# Side-chain replacements in a minibinder against a DUF2442 domain-containing protein

Target, a DUF2442 domain-containing protein from the Terrabacteria group: MFHKIKSVTPEKNYRLLVQFSEGTTKQYDVLHLFGKWPAFQELKDTPGLFRCVHVDTGGYGISWNDEIDLECEELWNNGKTIATPFDDLLSFGDATFLWGLNESTLRKAIQYGKLVNGIDVQKFGKQWIITKSAMRREYGEPKNKAVNSKFESLS

Starting minibinder, 63 residues: MRRVDLSGASPEERRAFVMAALREFAEELGPEYEEDGSTTLEDIKSALRRYVYENYGASLSYR

This is the structural model for those sequences.
Amino acid sequence: MFHKIKSVTPEKNYRLLVQFSEGTTKQYDVLHLFGKWPAFQELKDTPGLFRCVHVDTGGYGISWNDEIDLECEELWNNGKTIATPFDDLLSFGDATFLWGLNESTLRKAIQYGKLVNGIDVQKFGKQWIITKSAMRREYGEPKNKAVNSKFESLS
Amino acid sequence: MRRVDLSGASPEERRAFVMAALREFAEELGPEYEEDGSTTLEDIKSALRRYVYENYGASLSYR
Repeated sequence: MFHKIKSVTPEKNYRLLVQFSEGTTKQYDVLHLFGKWPAFQELKDTPGLFRCVHVDTGGYGISWNDEIDLECEELWNNGKTIATPFDDLLSFGDATFLWGLNESTLRKAIQYGKLVNGIDVQKFGKQWIITKSAMRREYGEPKNKAVNSKFESLS
Repeated sequence: MRRVDLSGASPEERRAFVMAALREFAEELGPEYEEDGSTTLEDIKSALRRYVYENYGASLSYR
């Protein structure tokens, strides 16, 4: 399985929120590195440096500067997988696949007020986004497993 | 920037906040994400997370 980093967000207490391309979110604690790797001490000692973190080209790591970086595998192996409210968001394509429905079913549900715009669903550009919570409320438990992100991981 | 503290919030309250933020974000930038139809859900979630961090200072991931 190949892992690539989609985004990294600095958080309080020297933690990172790392989103991987297949959809996994991990929280990584940089504090444990300060005693092992003297270069990482600069993240504490230089105001603002910690917040400068960015994803390296290609998604193979993250960097704060030329001296301080972490590999994707370190973040994957030593990060804690967490649930976030962003995980509850689905595209209509994913939602209809997981629940075994047609998109027309969801569009009609909006029309009839069973799915409330701004609460259960929201249009973003040409896409509709829906919460897992709304899907469970209206249609019960999903019938299928998520496959799309795993296909990206096979390449 | 408006500060939001969700550290004691229920999953439902956090979900409601995310949907409200998504609506704001979609109204400001949604048309611009349509230029070729290649924007994925993960792209939208990544951009939304950054939007929330920059505009509200909120952390929705740690408790």

The site includes a target loop carrying P85, F86, D87 and D88, and strands presenting the hydrophobic L89, F124 and I129. The binder's first helix lies across both. Its second helix shares this surface and reaches more polar strand residues of the target, including K6, T9 and Q19, while its C-terminal loop runs past target E11 and P85.

All structures and effects on binding here are computational judgments of a predicted interface, not measurements. Each variant is built on the incumbent, the best design so far, and compared with it.

## S59T and S61P

In the binder's C-terminal loop, S59 hydrogen-bonds to target E11, and S61 only grazes the surface nearby. The variant outperforms the starting design in silico and becomes the incumbent.

T59 keeps the hydrogen bond and adds contact with target T9 and L17, while P61 stays peripheral. Threonine's extra methyl may improve the fit, and proline may stiffen the loop, but their contributions cannot be separated.

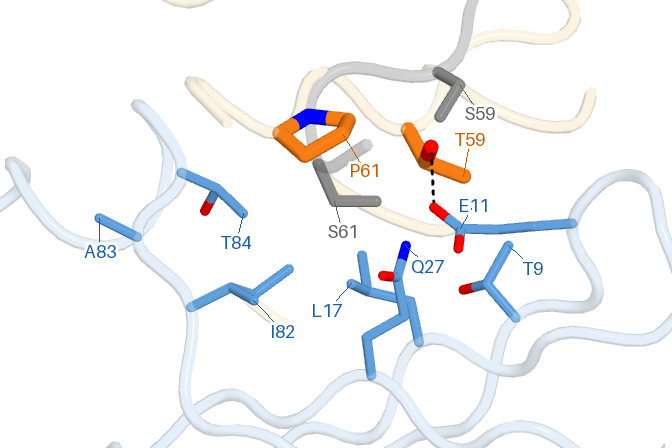
S59T and S61P beside target T9, E11, L17 and T84, with old side chains gray, new ones orange and target residues blue. Only one of the repeated predictions is pictured each time, with dashes for its possible hydrogen bonds; the text follows the consensus of the predictions, so the two can differ.

## L48N

Binder L48, in the second helix, rests against target F86. With asparagine there, the modelled interaction gets weaker, so leucine stays.

N48 still reaches the ring, but binder L41 and I44 lose contact with target I129. A polar amide is probably a poor substitute for leucine beside phenylalanine, since burying it costs hydrogen bonds to water.

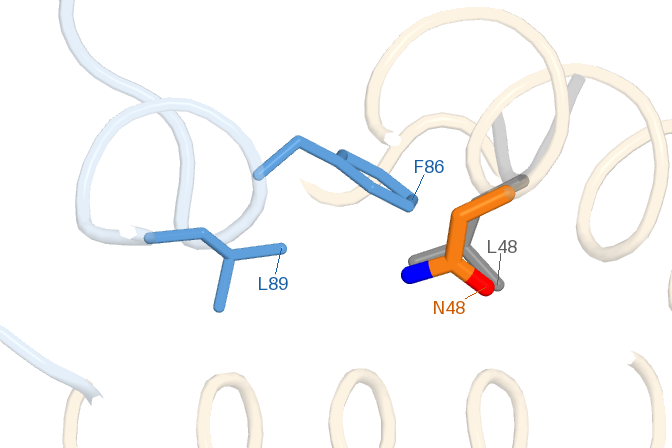
L48N with target F86 and L89.

## L22D

From the first helix, binder L22 nestles among target Q122, F124 and I129. The aspartate variant is a far poorer predicted binder and is dropped.

No reliable bound arrangement emerges, so there are no new contacts to interpret. The likely problem is a short, charged side chain in a largely hydrophobic site.

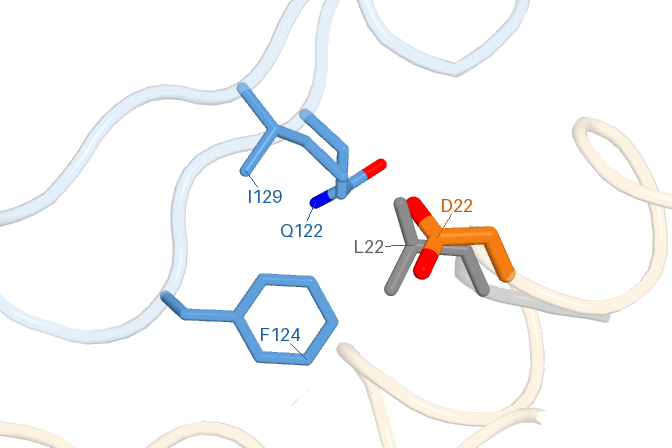
L22D with target Q122, F124 and I129.

## L60Y

Binder L60 leans from the C-terminal loop onto target P85 and F86. Tyrosine underperforms in silico, leaving the incumbent in place.

Y60 touches the same residues, but binder R49 loses its hydrogen bond to target T25 and its salt bridge to D87, and binder T59 leaves target T9. The larger ring may be displacing its neighbors.

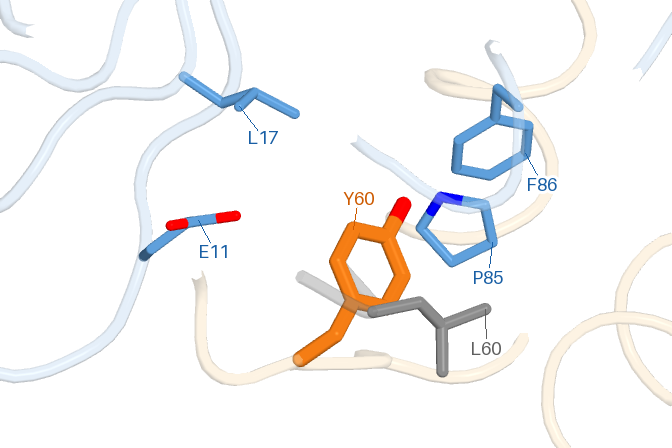
L60Y near target E11, L17, P85 and F86.

## S46A and R50E

On the second helix, binder S46 lies against target K6, while binder R50 has no consistent partner. Predicted binding is about the same, and the pair is not kept.

A46 still meets target K6, and E50 finds no lasting contact. Either both replacements are neutral or their effects cancel.

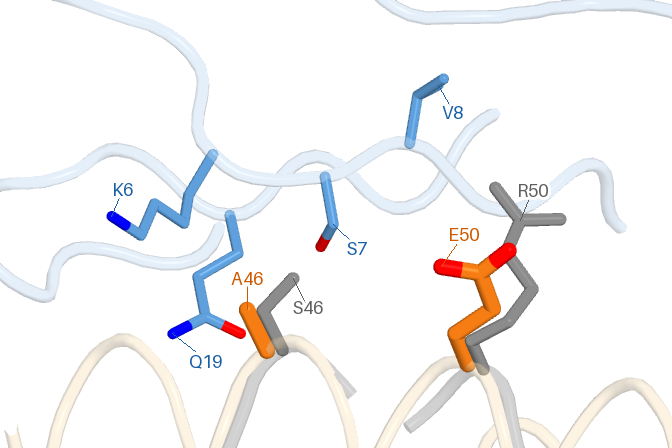
S46A and R50E with target K6, S7, V8 and Q19.

## R14A and R15I

In the first helix, binder R14 brushes target P85, and binder R15 contacts target P85 and S133. The modelled interaction is essentially unchanged, so both arginines remain.

A14 settles against target P85, and I15 against target P85, D88 and T131. Nonpolar side chains can apparently stand in for the arginines' aliphatic stems in this combination, without a net gain.

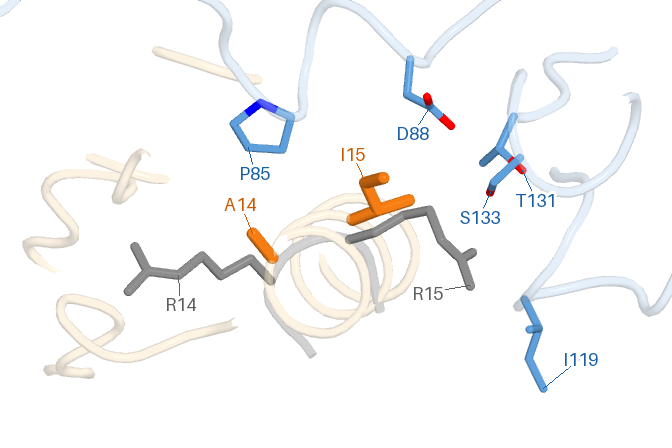
R14A and R15I beside target P85, D88, T131 and S133.

## S46A

This time binder S46, next to target K6, is replaced alone. The result is a better predicted binder and the new incumbent.

A46 keeps that contact, and the backbone at binder positions 42 and 46 now hydrogen-bonds to target Q19. Small, helix-favoring alanine may let the helix seat more closely. The comparison also suggests that R50E cancelled this benefit earlier, though its contacts do not show how.

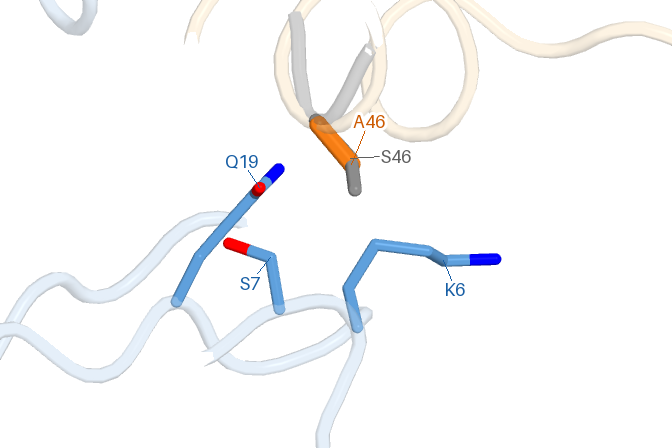
S46A with target K6, S7 and Q19.

## E35R and R49M

Binder E35, in the loop between the helices, makes no persistent target contact. Binder R49 lies along target Q19 and F86, hydrogen-bonds to T25 and T84, and forms a salt bridge with D87. This variant underperforms in silico and is set aside.

R35 remains unengaged. M49 touches target L17, Q19 and F86 but cannot reproduce arginine's polar network. That loss is the plausible cause, although E35R may contribute.

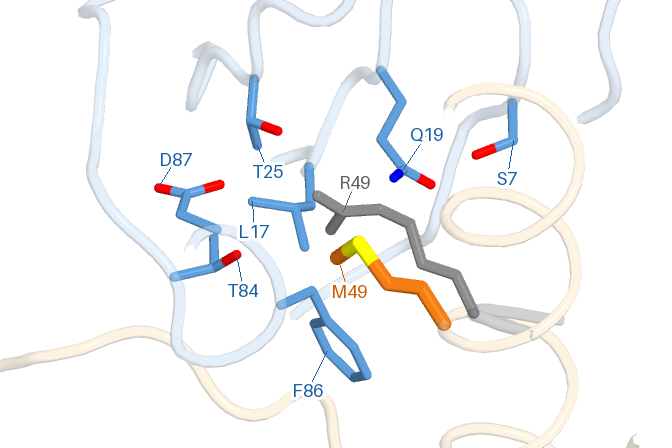
R49M among target Q19, T25, T84, F86 and D87.

## I44F and L60F

Binder I44, in the second helix, contacts target F124 and I129, and binder L60 covers target P85 and F86. The modelled interaction gets much weaker, and neither phenylalanine is carried forward.

F44 keeps its partners and adds target F151, but F60 has no stable contact, and binder L41 loses target L90. The rings may fit poorly where branched side chains sat; either could be responsible.

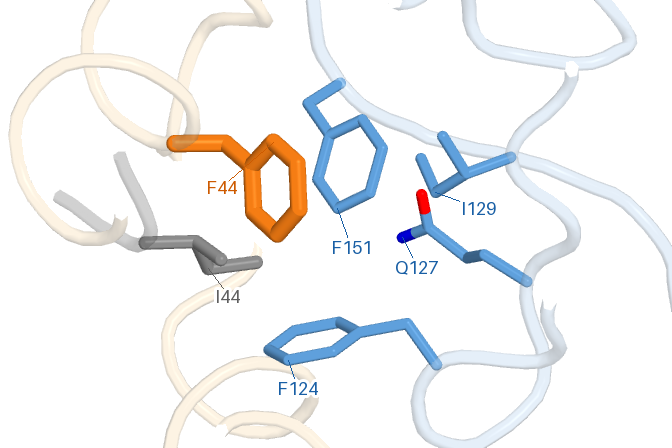
I44F with target F124, Q127, I129 and F151.

## L41Y and Y62T

Binder L41, in the second helix, touches target L90 and I129. In the tail, binder Y62 lies along target A83, T84 and P85, with a backbone hydrogen bond to A83. The pair underperforms by a wide margin in silico and is discarded.

Y41 gains hydrogen bonds to the backbone of target L89 and L90, whereas T62 disengages. Releasing the tail or crowding position 41 may outweigh those new bonds.

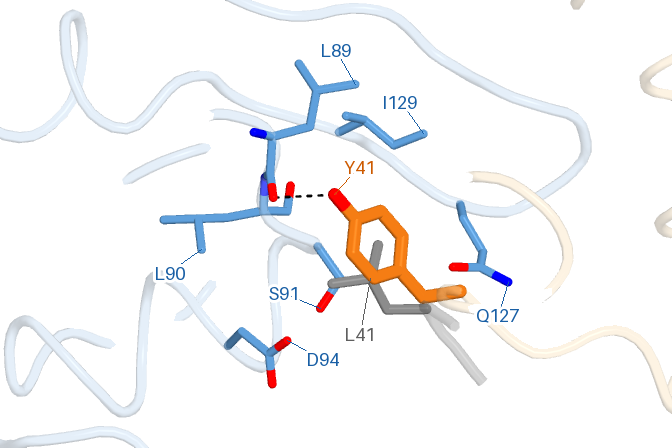
L41Y beside target L89, L90, S91 and I129.

## E42A and V52I

On the second helix, binder E42 hydrogen-bonds to target Q19 through both side chain and backbone, and binder V52 touches target F86. The modelled interaction gets stronger, and both replacements join the incumbent.

A42 keeps the backbone bond and meets target K6, while I52 stays on F86. Binder K45 gains hydrogen bonds to the backbone of target F86 and L89, although binder R49 loses its salt bridge. Closer seating at position 42 and fuller coverage of the ring are both possible explanations.

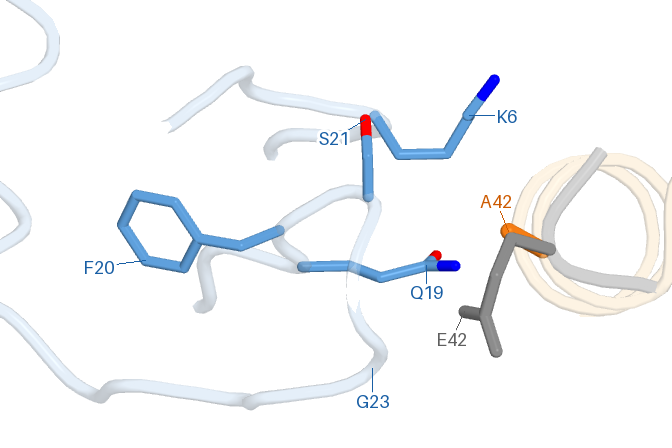
E42A near target K6, Q19 and S21.

## R15I and I52V

Binder R15 now forms a salt bridge with target D88, and binder I52 sits against target F86. The variant is a poorer predicted binder, so the incumbent stands.

I15 contacts target P85, D88 and T131 without the charge pairing, and V52 only skims F86. Since R15I was tolerated alongside R14A, suspicion falls on the shorter valine, but the backgrounds differ and neither replacement is isolated.

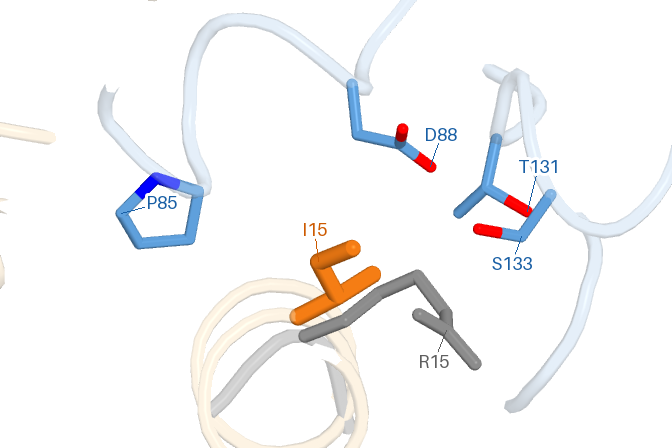
R15I with target P85, D88, T131 and S133.

## L22I and Y62F

Binder L22 contacts target Q122, F124 and I129, while binder Y62 now sits only loosely by target A83, T84 and P85. Predicted binding falls sharply, and the pair is rejected.

I22 trades target F124 for L89, which binder V18 no longer reaches. F62 rests on target T84 and P85. Isoleucine branches closer to the backbone and may fail to fill leucine's space, though the lost tyrosine hydroxyl could also matter.

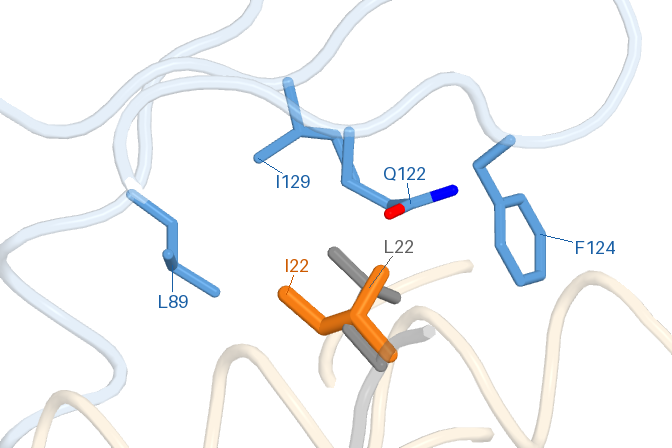
L22I among target L89, Q122, F124 and I129.

## M19V

From the first helix, binder M19 reaches target L89, V121 and T131. Valine performs about equally in silico, and methionine is retained.

V19 gives up those partners and touches target I119 instead. This position seems able to use alternative hydrophobic contacts.

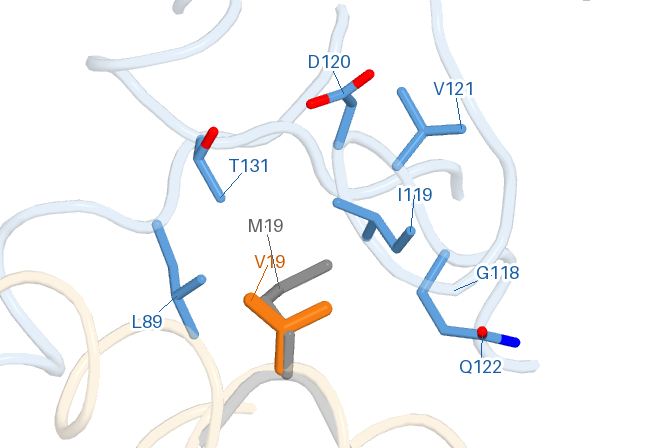
M19V with target L89, I119, V121 and T131.

## A26Y and P61N

Binder A26, in the first helix, faces target F124, and binder P61 makes only glancing contacts, including target E11 and A83. Together the replacements give a much poorer predicted binder and are not adopted.

Y26 touches target F124 and hydrogen-bonds to the G125 backbone, while N61 hydrogen-bonds to target E11. These added contacts do not explain the decline. Lost loop rigidity or strain around the tyrosine might.

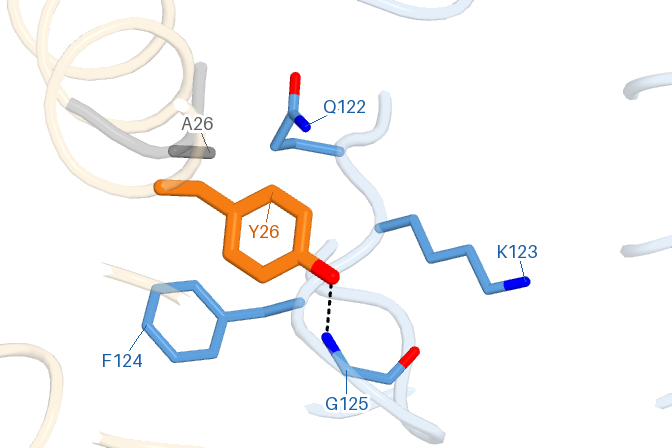
A26Y beside target Q122, K123, F124 and G125.

## A26W

Binder A26, against target F124, becomes tryptophan with no accompanying replacement. The modelled interaction holds roughly level, so alanine stays.

W26 spreads over target K123, F124 and G125 without evident benefit. Room for so large a ring hints that P61N hurt the previous variant, although tyrosine and tryptophan need not behave alike.

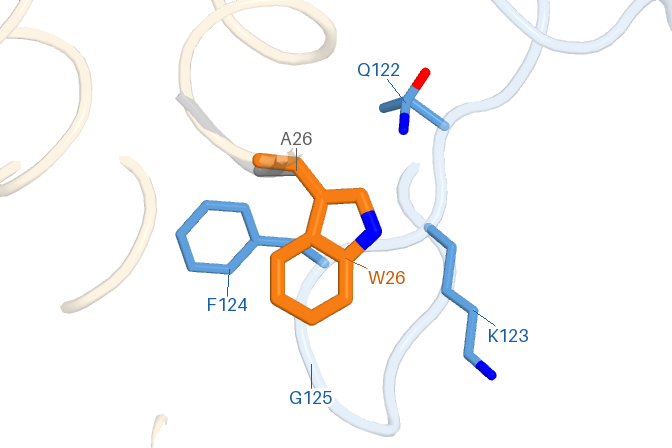
A26W beside target Q122, K123, F124 and G125.

## The final design and what the target favors

The best design carries E42A, S46A, V52I, S59T and S61P. It is a far better predicted binder than the start, with a confidently modelled interface.

Final sequence: MRRVDLSGASPEERRAFVMAALREFAEELGPEYEEDGSTTLADIKAALRRYIYENYGATLPYR

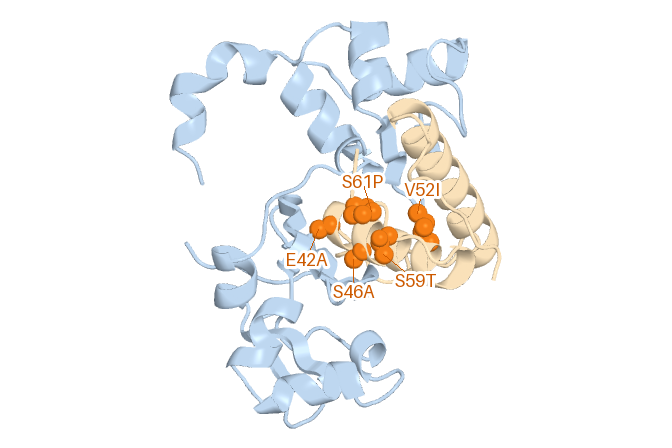
The whole final complex, with the target pale blue, the binder pale orange and side chains that differ from the start as orange spheres.

The predictions favor well-fitted aliphatic side chains around the target's aromatic rings: binder L22 and I44 at target F124, and binder L48, I52 and L60 at target F86. Near target K6 and Q19, they favor alanine at binder position 46, with A42 succeeding alongside I52. Binder K45 and R49 supply hydrogen bonds beside the hydrophobic patch, and the tail does best with T59 and P61 together. Binder positions 19 and 26 are more permissive, accepting valine and tryptophan respectively.

The clearest things to avoid in the binder are aspartate at 22, asparagine at 48 and tyrosine at 60. Paired replacements also cast doubt on aromatics at 41 and 44, phenylalanine at 60, isoleucine at 22, and removing R49, P61 or Y62. Extra bulk and new hydrogen bonds do not reliably improve predicted binding here; the gains come from small adjustments that preserve the hydrophobic fit.